The target is a glutaredoxin domain-containing protein from Fungi incertae sedis.

Target sequence: MPVKKLLLDLIQKNSTMVFSKSYCPFCNTAKKALSQHKYDFKALELDLEPNGDKIQAQLQALTGQTTVPNIFINQKHIGGCDALLKKLSLENV

Starting binder, a nanobody, numbered sequentially along the chain: EVQLVESGGGLVQTGGSLRLSCTASGSFLRLGDMGWYRQVPGTQYELVAGISSSGATIYEDSVKGRFTISRDNAKNTLYLQMNSLKPEDTGMYYCAGQDESLPDASWGQGTQVTVSS

All structures here are computed, not measured, as is every verdict on whether a change strengthens, weakens or preserves binding.

Is the A56G+G97W design predicted to hold onto the target as well as the starting binder?

Result: No, it holds on less well in the model. A56 in the binder's CDR2 rests against the target's L85, and glycine, lacking a side chain, gives up most of that contact. In CDR3, W97 only grazes the target's F26, as glycine did. The binder's S54 gains hydrogen bonds to the target's D82, while its D33 loses contact with the target's C81. Reduced nonpolar packing may explain the decline, though either substitution could be responsible.

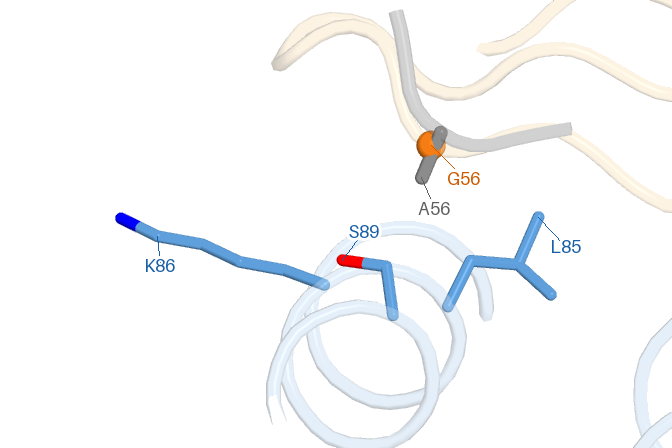
A56G is shown near the target's L85, K86 and S89, with the old side chain gray, the new one orange and target residues blue. Dashes in these pictures mark polar contacts in a single prediction; the description keeps to bonds found in a majority of the models.

Does S52T+L102R impair the predicted binding of the starting binder?

Result: Yes, predicted binding is impaired. In CDR2, T52 keeps serine's contacts with the target's D82 and L85 and adds a hydrogen bond to D82, as does the binder's S54. However, the binder's S53 loses its backbone hydrogen bond to D82, and its D33 stops packing against the target's C81 and D82. In CDR3, R102 loses leucine's faint contact with the target's T67. The branched threonine may unsettle its neighbors, and neither substitution is kept.

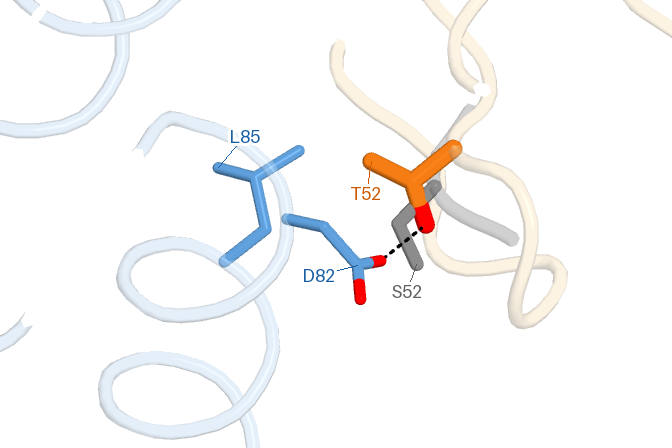
S52T is shown with the target's D82 and L85.

With D33E+L102T, is the binder expected to become less sticky toward the target?

Result: No, it is expected to become stickier, and this is now the best design so far. In CDR1, E33 lies against the target's F26, C81 and D82 as aspartate did, but lacks its hydrogen bond to the D82 backbone. T102, like leucine, just brushes the target's T67. The longer glutamate may place its charge more comfortably beside the acidic D82, but the contacts offer no clear explanation.

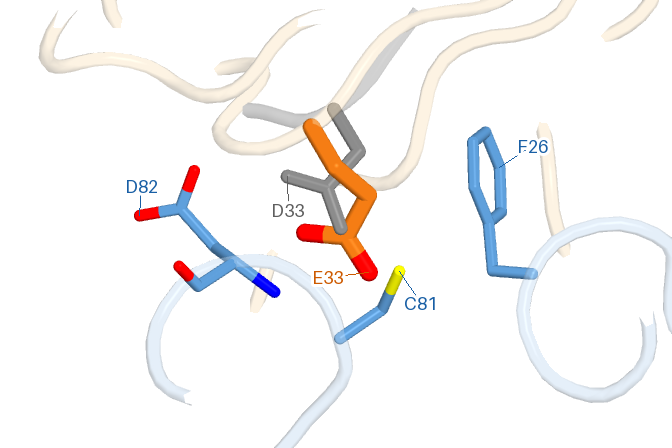
D33E is shown with the target's F26, C81 and D82.

Will the modelled binding be less tight after adding L31I?

Result: No, it is about equally tight. Neither leucine nor isoleucine at this CDR1 position makes lasting contact with the target, so the shape of the side chain probably matters little. The best design so far keeps L31.

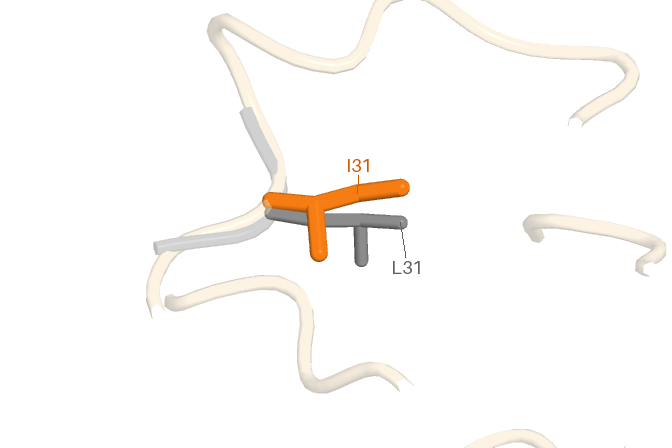
L31I is shown, with no target residue near enough to draw.

Does the S52T+T102D design hold on as well as the best design so far, according to the prediction?

Result: No, its predicted hold is far weaker. S52 here packs only against the target's L85. Threonine also reaches the target's D82, but the binder's A56 loses its contact with L85. D102 brings a negative charge while still only skimming the target's T67. Both designs containing T52 disturb neighboring contacts, which suggests crowding, although each also changes position 102.

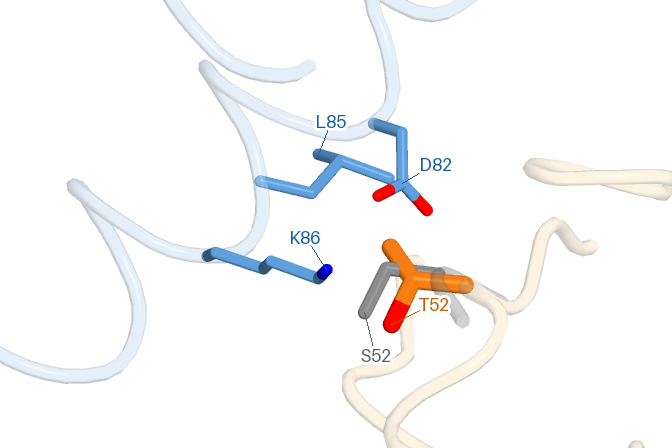
S52T is shown with the target's D82, L85 and K86.

Does E33R+G35Y impair computed binding to the target?

Result: Yes, computed binding is severely impaired, and the model cannot place the binder reliably. Arginine might seem a natural partner for the target's D82, but E33 also fits against the target's F26 and C81, and the binder's G35 lies at the edge of F26. Two larger CDR1 side chains may simply not fit, though without a trustworthy structure this remains a guess.

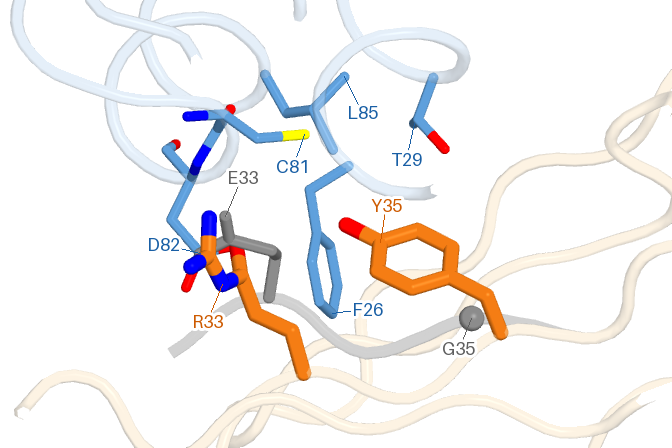
E33R+G35Y is shown with the target's F26, T29, C81, D82 and L85.

With S54W+I58V, does the prediction make the binder less sticky?

Result: Yes, it is predicted to be less sticky. In CDR2, W54 lies against the target's K86, which serine hardly reached. I58 spans the target's K32, A33, Q36 and L85, whereas the shorter valine loses Q36 and picks up T29. Isoleucine may fill this helical surface better, but the tryptophan could also be the cause. Neither is kept.

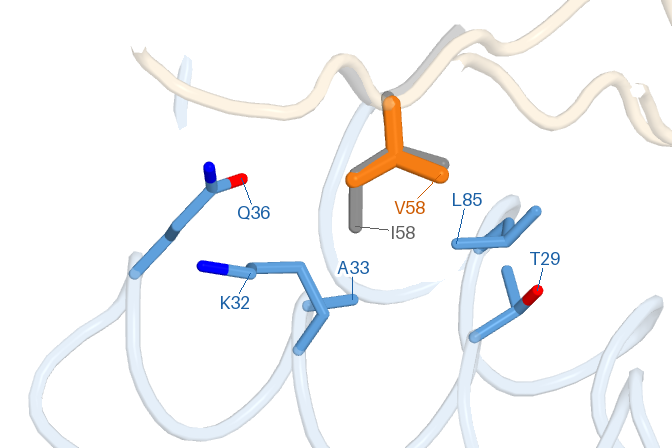
I58V is shown with the target's T29, K32, A33, Q36 and L85.

Is the target expected to be bound less tightly after S52A+T102L?

Result: No, it is expected to be bound more tightly, making this the best design so far. A52 packs against the target's D82 and L85, where serine met only L85. Position 102 returns to its original leucine, still scarcely touching the target's T67. A small nonpolar group plausibly suits the space beside L85, although the two substitutions are not tested separately. The binder now carries D33E+S52A.

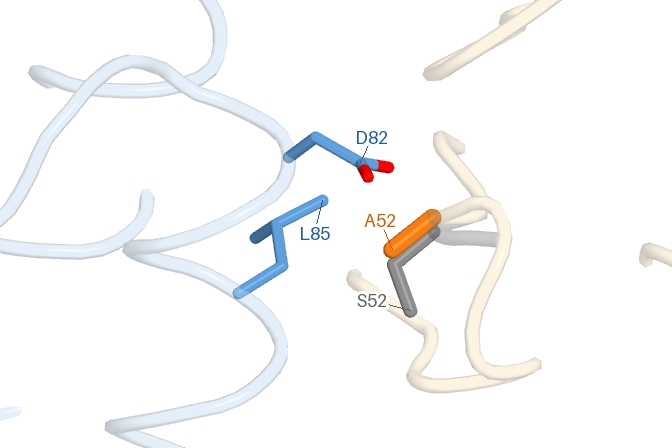
S52A is shown with the target's D82 and L85.

In the model, does the E100R design still hold onto the target as well as before?

Result: Yes, its modelled hold is about the same. E100 in CDR3 has no stable contact with the target, while arginine forms a salt bridge to the target's D82. The cost of shedding water and restraining a flexible side chain may cancel that attraction. E100 stays.

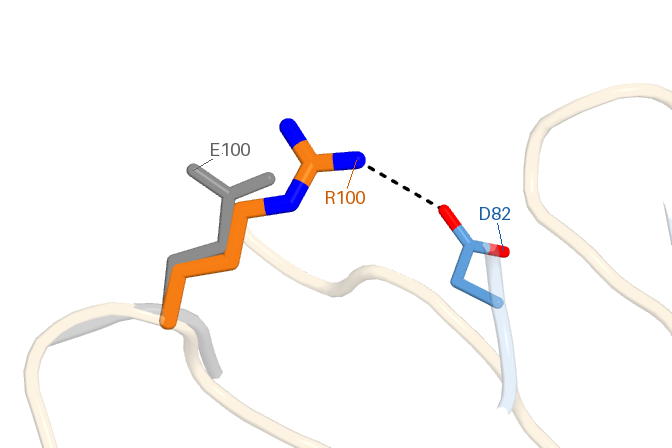
E100R is shown with the target's D82.

Does L31I impair predicted binding now that the binder carries D33E+S52A?

Result: No, predicted binding is left essentially intact. Position 31 again stays clear of the target with either side chain, and the substitution is not adopted.

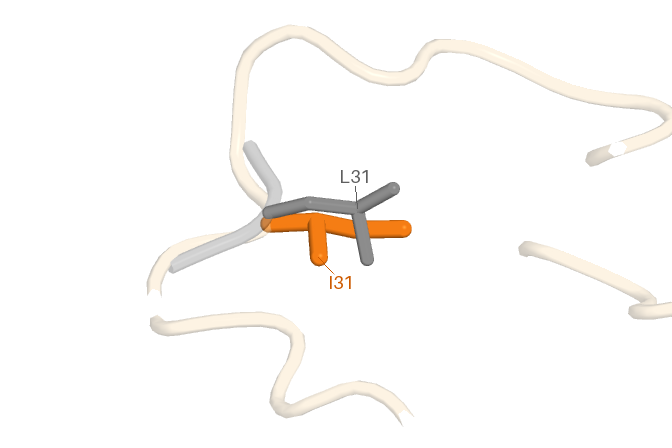
L31I is shown without target residues, as none lies close enough.

Should we expect M34I+A105I to make the binder less sticky?

Result: Yes, it is predicted to be much less sticky. In CDR1, I34 loses methionine's light touch on the target's F26. In CDR3, I105 keeps alanine's contacts with the target's P25 and F26 and adds C24. The binder's I58 gains contact with the target's T29, but its A96 loses F26. The bulkier I105 may displace that neighbor, or I34 may alter the support beneath CDR1.

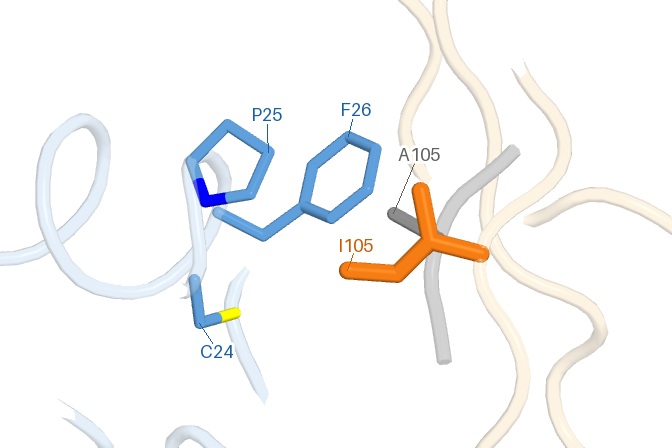
A105I is shown with the target's C24, P25 and F26.

Will the target be bound less tightly in the model after L31I+E100R?

Result: No, the modelled binding is about equally tight. I31 remains away from the target, and R100 again pairs with the target's D82. The substitutions do no more together than apart, so the best design so far is unchanged.

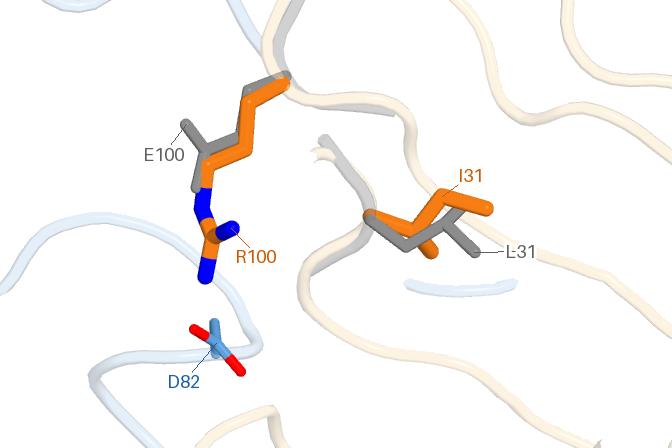
L31I+E100R is shown with the target's D82.

Is the A96V design predicted to hold on as well as the best design so far?

Result: Yes, its predicted hold is even better, and A96V is carried forward. Both side chains at this CDR3 position meet the target's F26, but valine offers the aromatic ring more nonpolar surface. The binder's framework residue Y37 also gains a hydrogen bond to the target's N28. This lone substitution earns the credit, probably through a snugger fit.

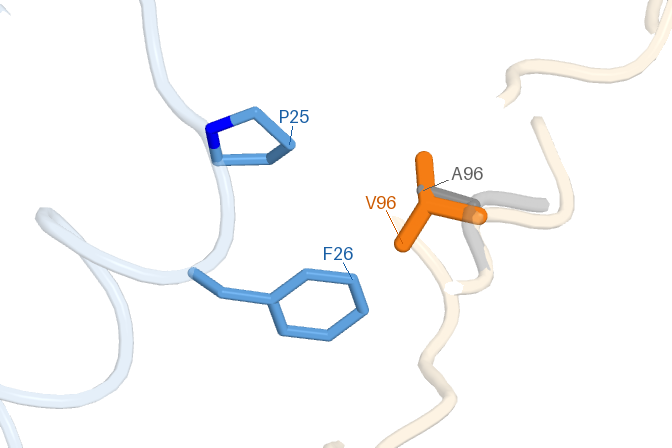
A96V is shown with the target's P25 and F26.

Does G32S+D104H impair the expected binding?

Result: No, expected binding is largely unchanged. In CDR1, S32 rests against the target's D82, which glycine only grazed. In CDR3, H104 stays at the fringe of the target's Y23, as aspartate did. These positions seem peripheral, and neither substitution is retained.

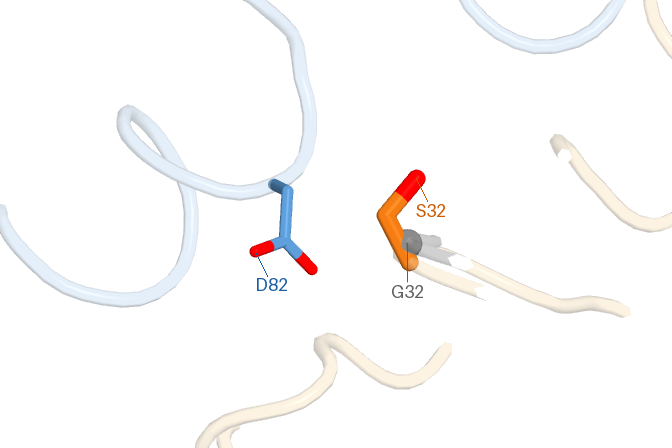
G32S is shown with the target's D82.

With E100Q, does the binder become less sticky in the prediction?

Result: No, it is predicted to be about equally sticky. Glutamine removes the negative charge and makes only glancing contact with the target's T67 and D82. Acidic, basic and neutral side chains all fare alike here, suggesting that position 100 contributes little. E100 remains.

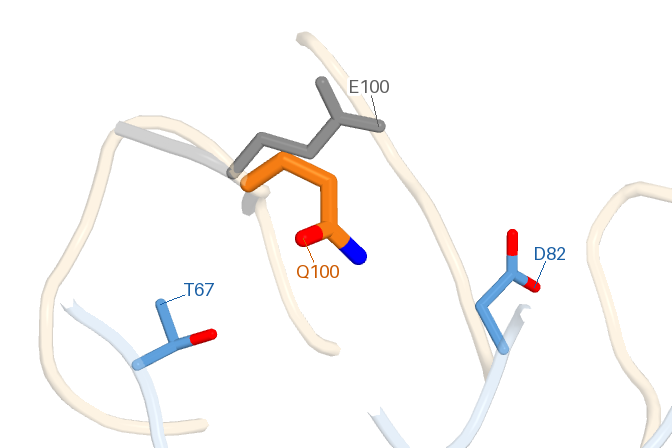
E100Q is shown with the target's T67 and D82.

Will computed binding be less tight after S53I?

Result: Yes, it is less tight. S53 in CDR2 hydrogen-bonds to the target's D82 through both backbone and side chain. Isoleucine keeps the backbone bond but replaces the hydroxyl with a nonpolar group pressed against the acidic residue. The binder's E33 also loses a backbone hydrogen bond to D82 that is present in the best design so far. Depriving D82 of polar partners is the likely cost, and S53 stays.

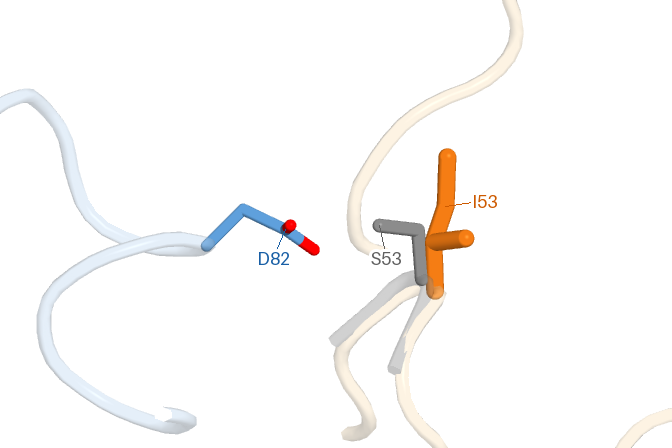
S53I is shown with the target's D82.

Is the A52H+S53A design expected to hold onto the target as well as before?

Result: No, its expected hold is far weaker, and no dependable arrangement of the complex emerges. Histidine puts a ring where alanine fitted against the target's D82 and L85, while A53 lacks the hydroxyl that bonded to D82. Crowding and a lost hydrogen bond are plausible causes, but their shares are unknown.

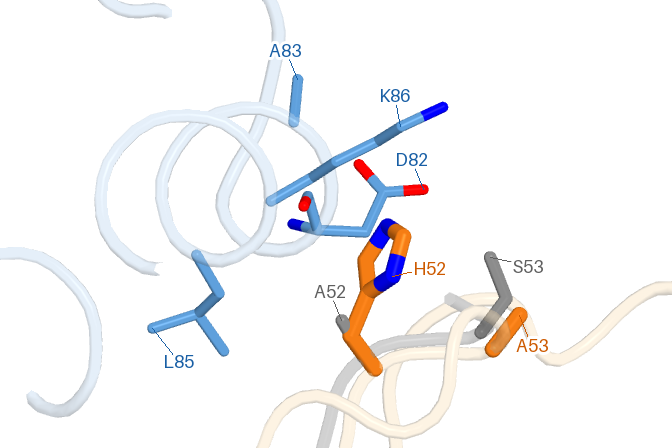
A52H+S53A is shown with the target's D82, A83, L85 and K86.

Does V96Y+G97R impair predicted binding?

Result: Yes, predicted binding is greatly impaired, and the binder's position becomes uncertain. V96 sits against the target's F26, with the binder's G97 just at the edge of that residue. Tyrosine and arginine may overfill the space, and replacing glycine may also strain CDR3.

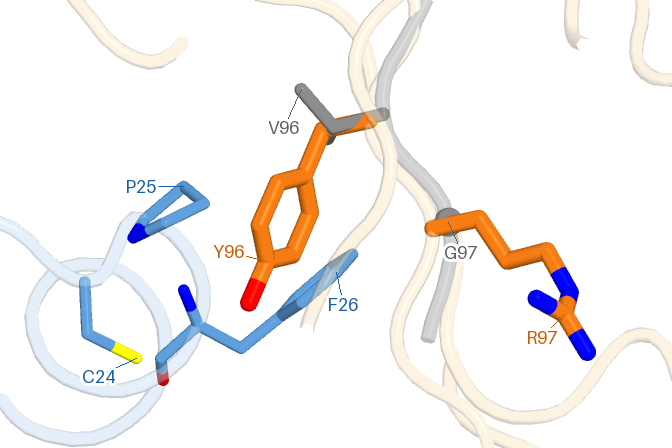
V96Y+G97R is laid onto the earlier design's pose, with the target's C24, P25 and F26.

The best design overall carries D33E+S52A+A96V. It has a confidently modelled interface and is predicted to bind far better than the starting binder.

Final sequence: EVQLVESGGGLVQTGGSLRLSCTASGSFLRLGEMGWYRQVPGTQYELVAGIASSGATIYEDSVKGRFTISRDNAKNTLYLQMNSLKPEDTGMYYCVGQDESLPDASWGQGTQVTVSS

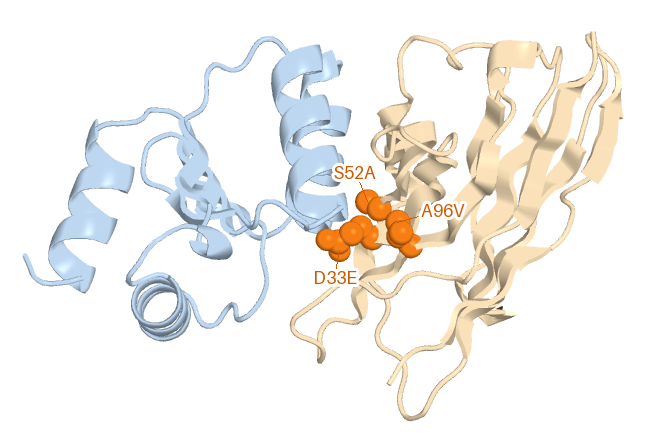
The final complex is shown with the target pale blue, the binder pale orange and the side chains that differ from the start as orange spheres.

The predictions favor a close, largely nonpolar fit around the target's P25 and F26. The binder's V96, Q98 and A105 meet F26, while its A105, Y37 and W107 cover P25. Y37 also hydrogen-bonds to the target's N28, T29 and the backbone of P25. Valine is preferred over alanine at binder position 96, but designs with much larger side chains at 35, 96, 97 or 105 fare worse, though always alongside a second substitution.

Around the target's D82 and L85, the predictions favor a hydroxyl at binder position 53, and the best design pairs it with glutamate at 33 and small alanines at 52 and 56. The binder's I58 links L85 to the target's K32, A33 and Q36. Its L47, E60, Y59 and D61 complete that side, with packing on the target's T29 and K32, a salt bridge to K32 and hydrogen bonds to Q36.

The models argue against a bulky nonpolar residue at binder position 53 and, less directly, against enlarging 52 or trimming 56 and 58. The substitutions tried at 31, 32, 100 and 104 make little predicted difference, even when they add a salt bridge.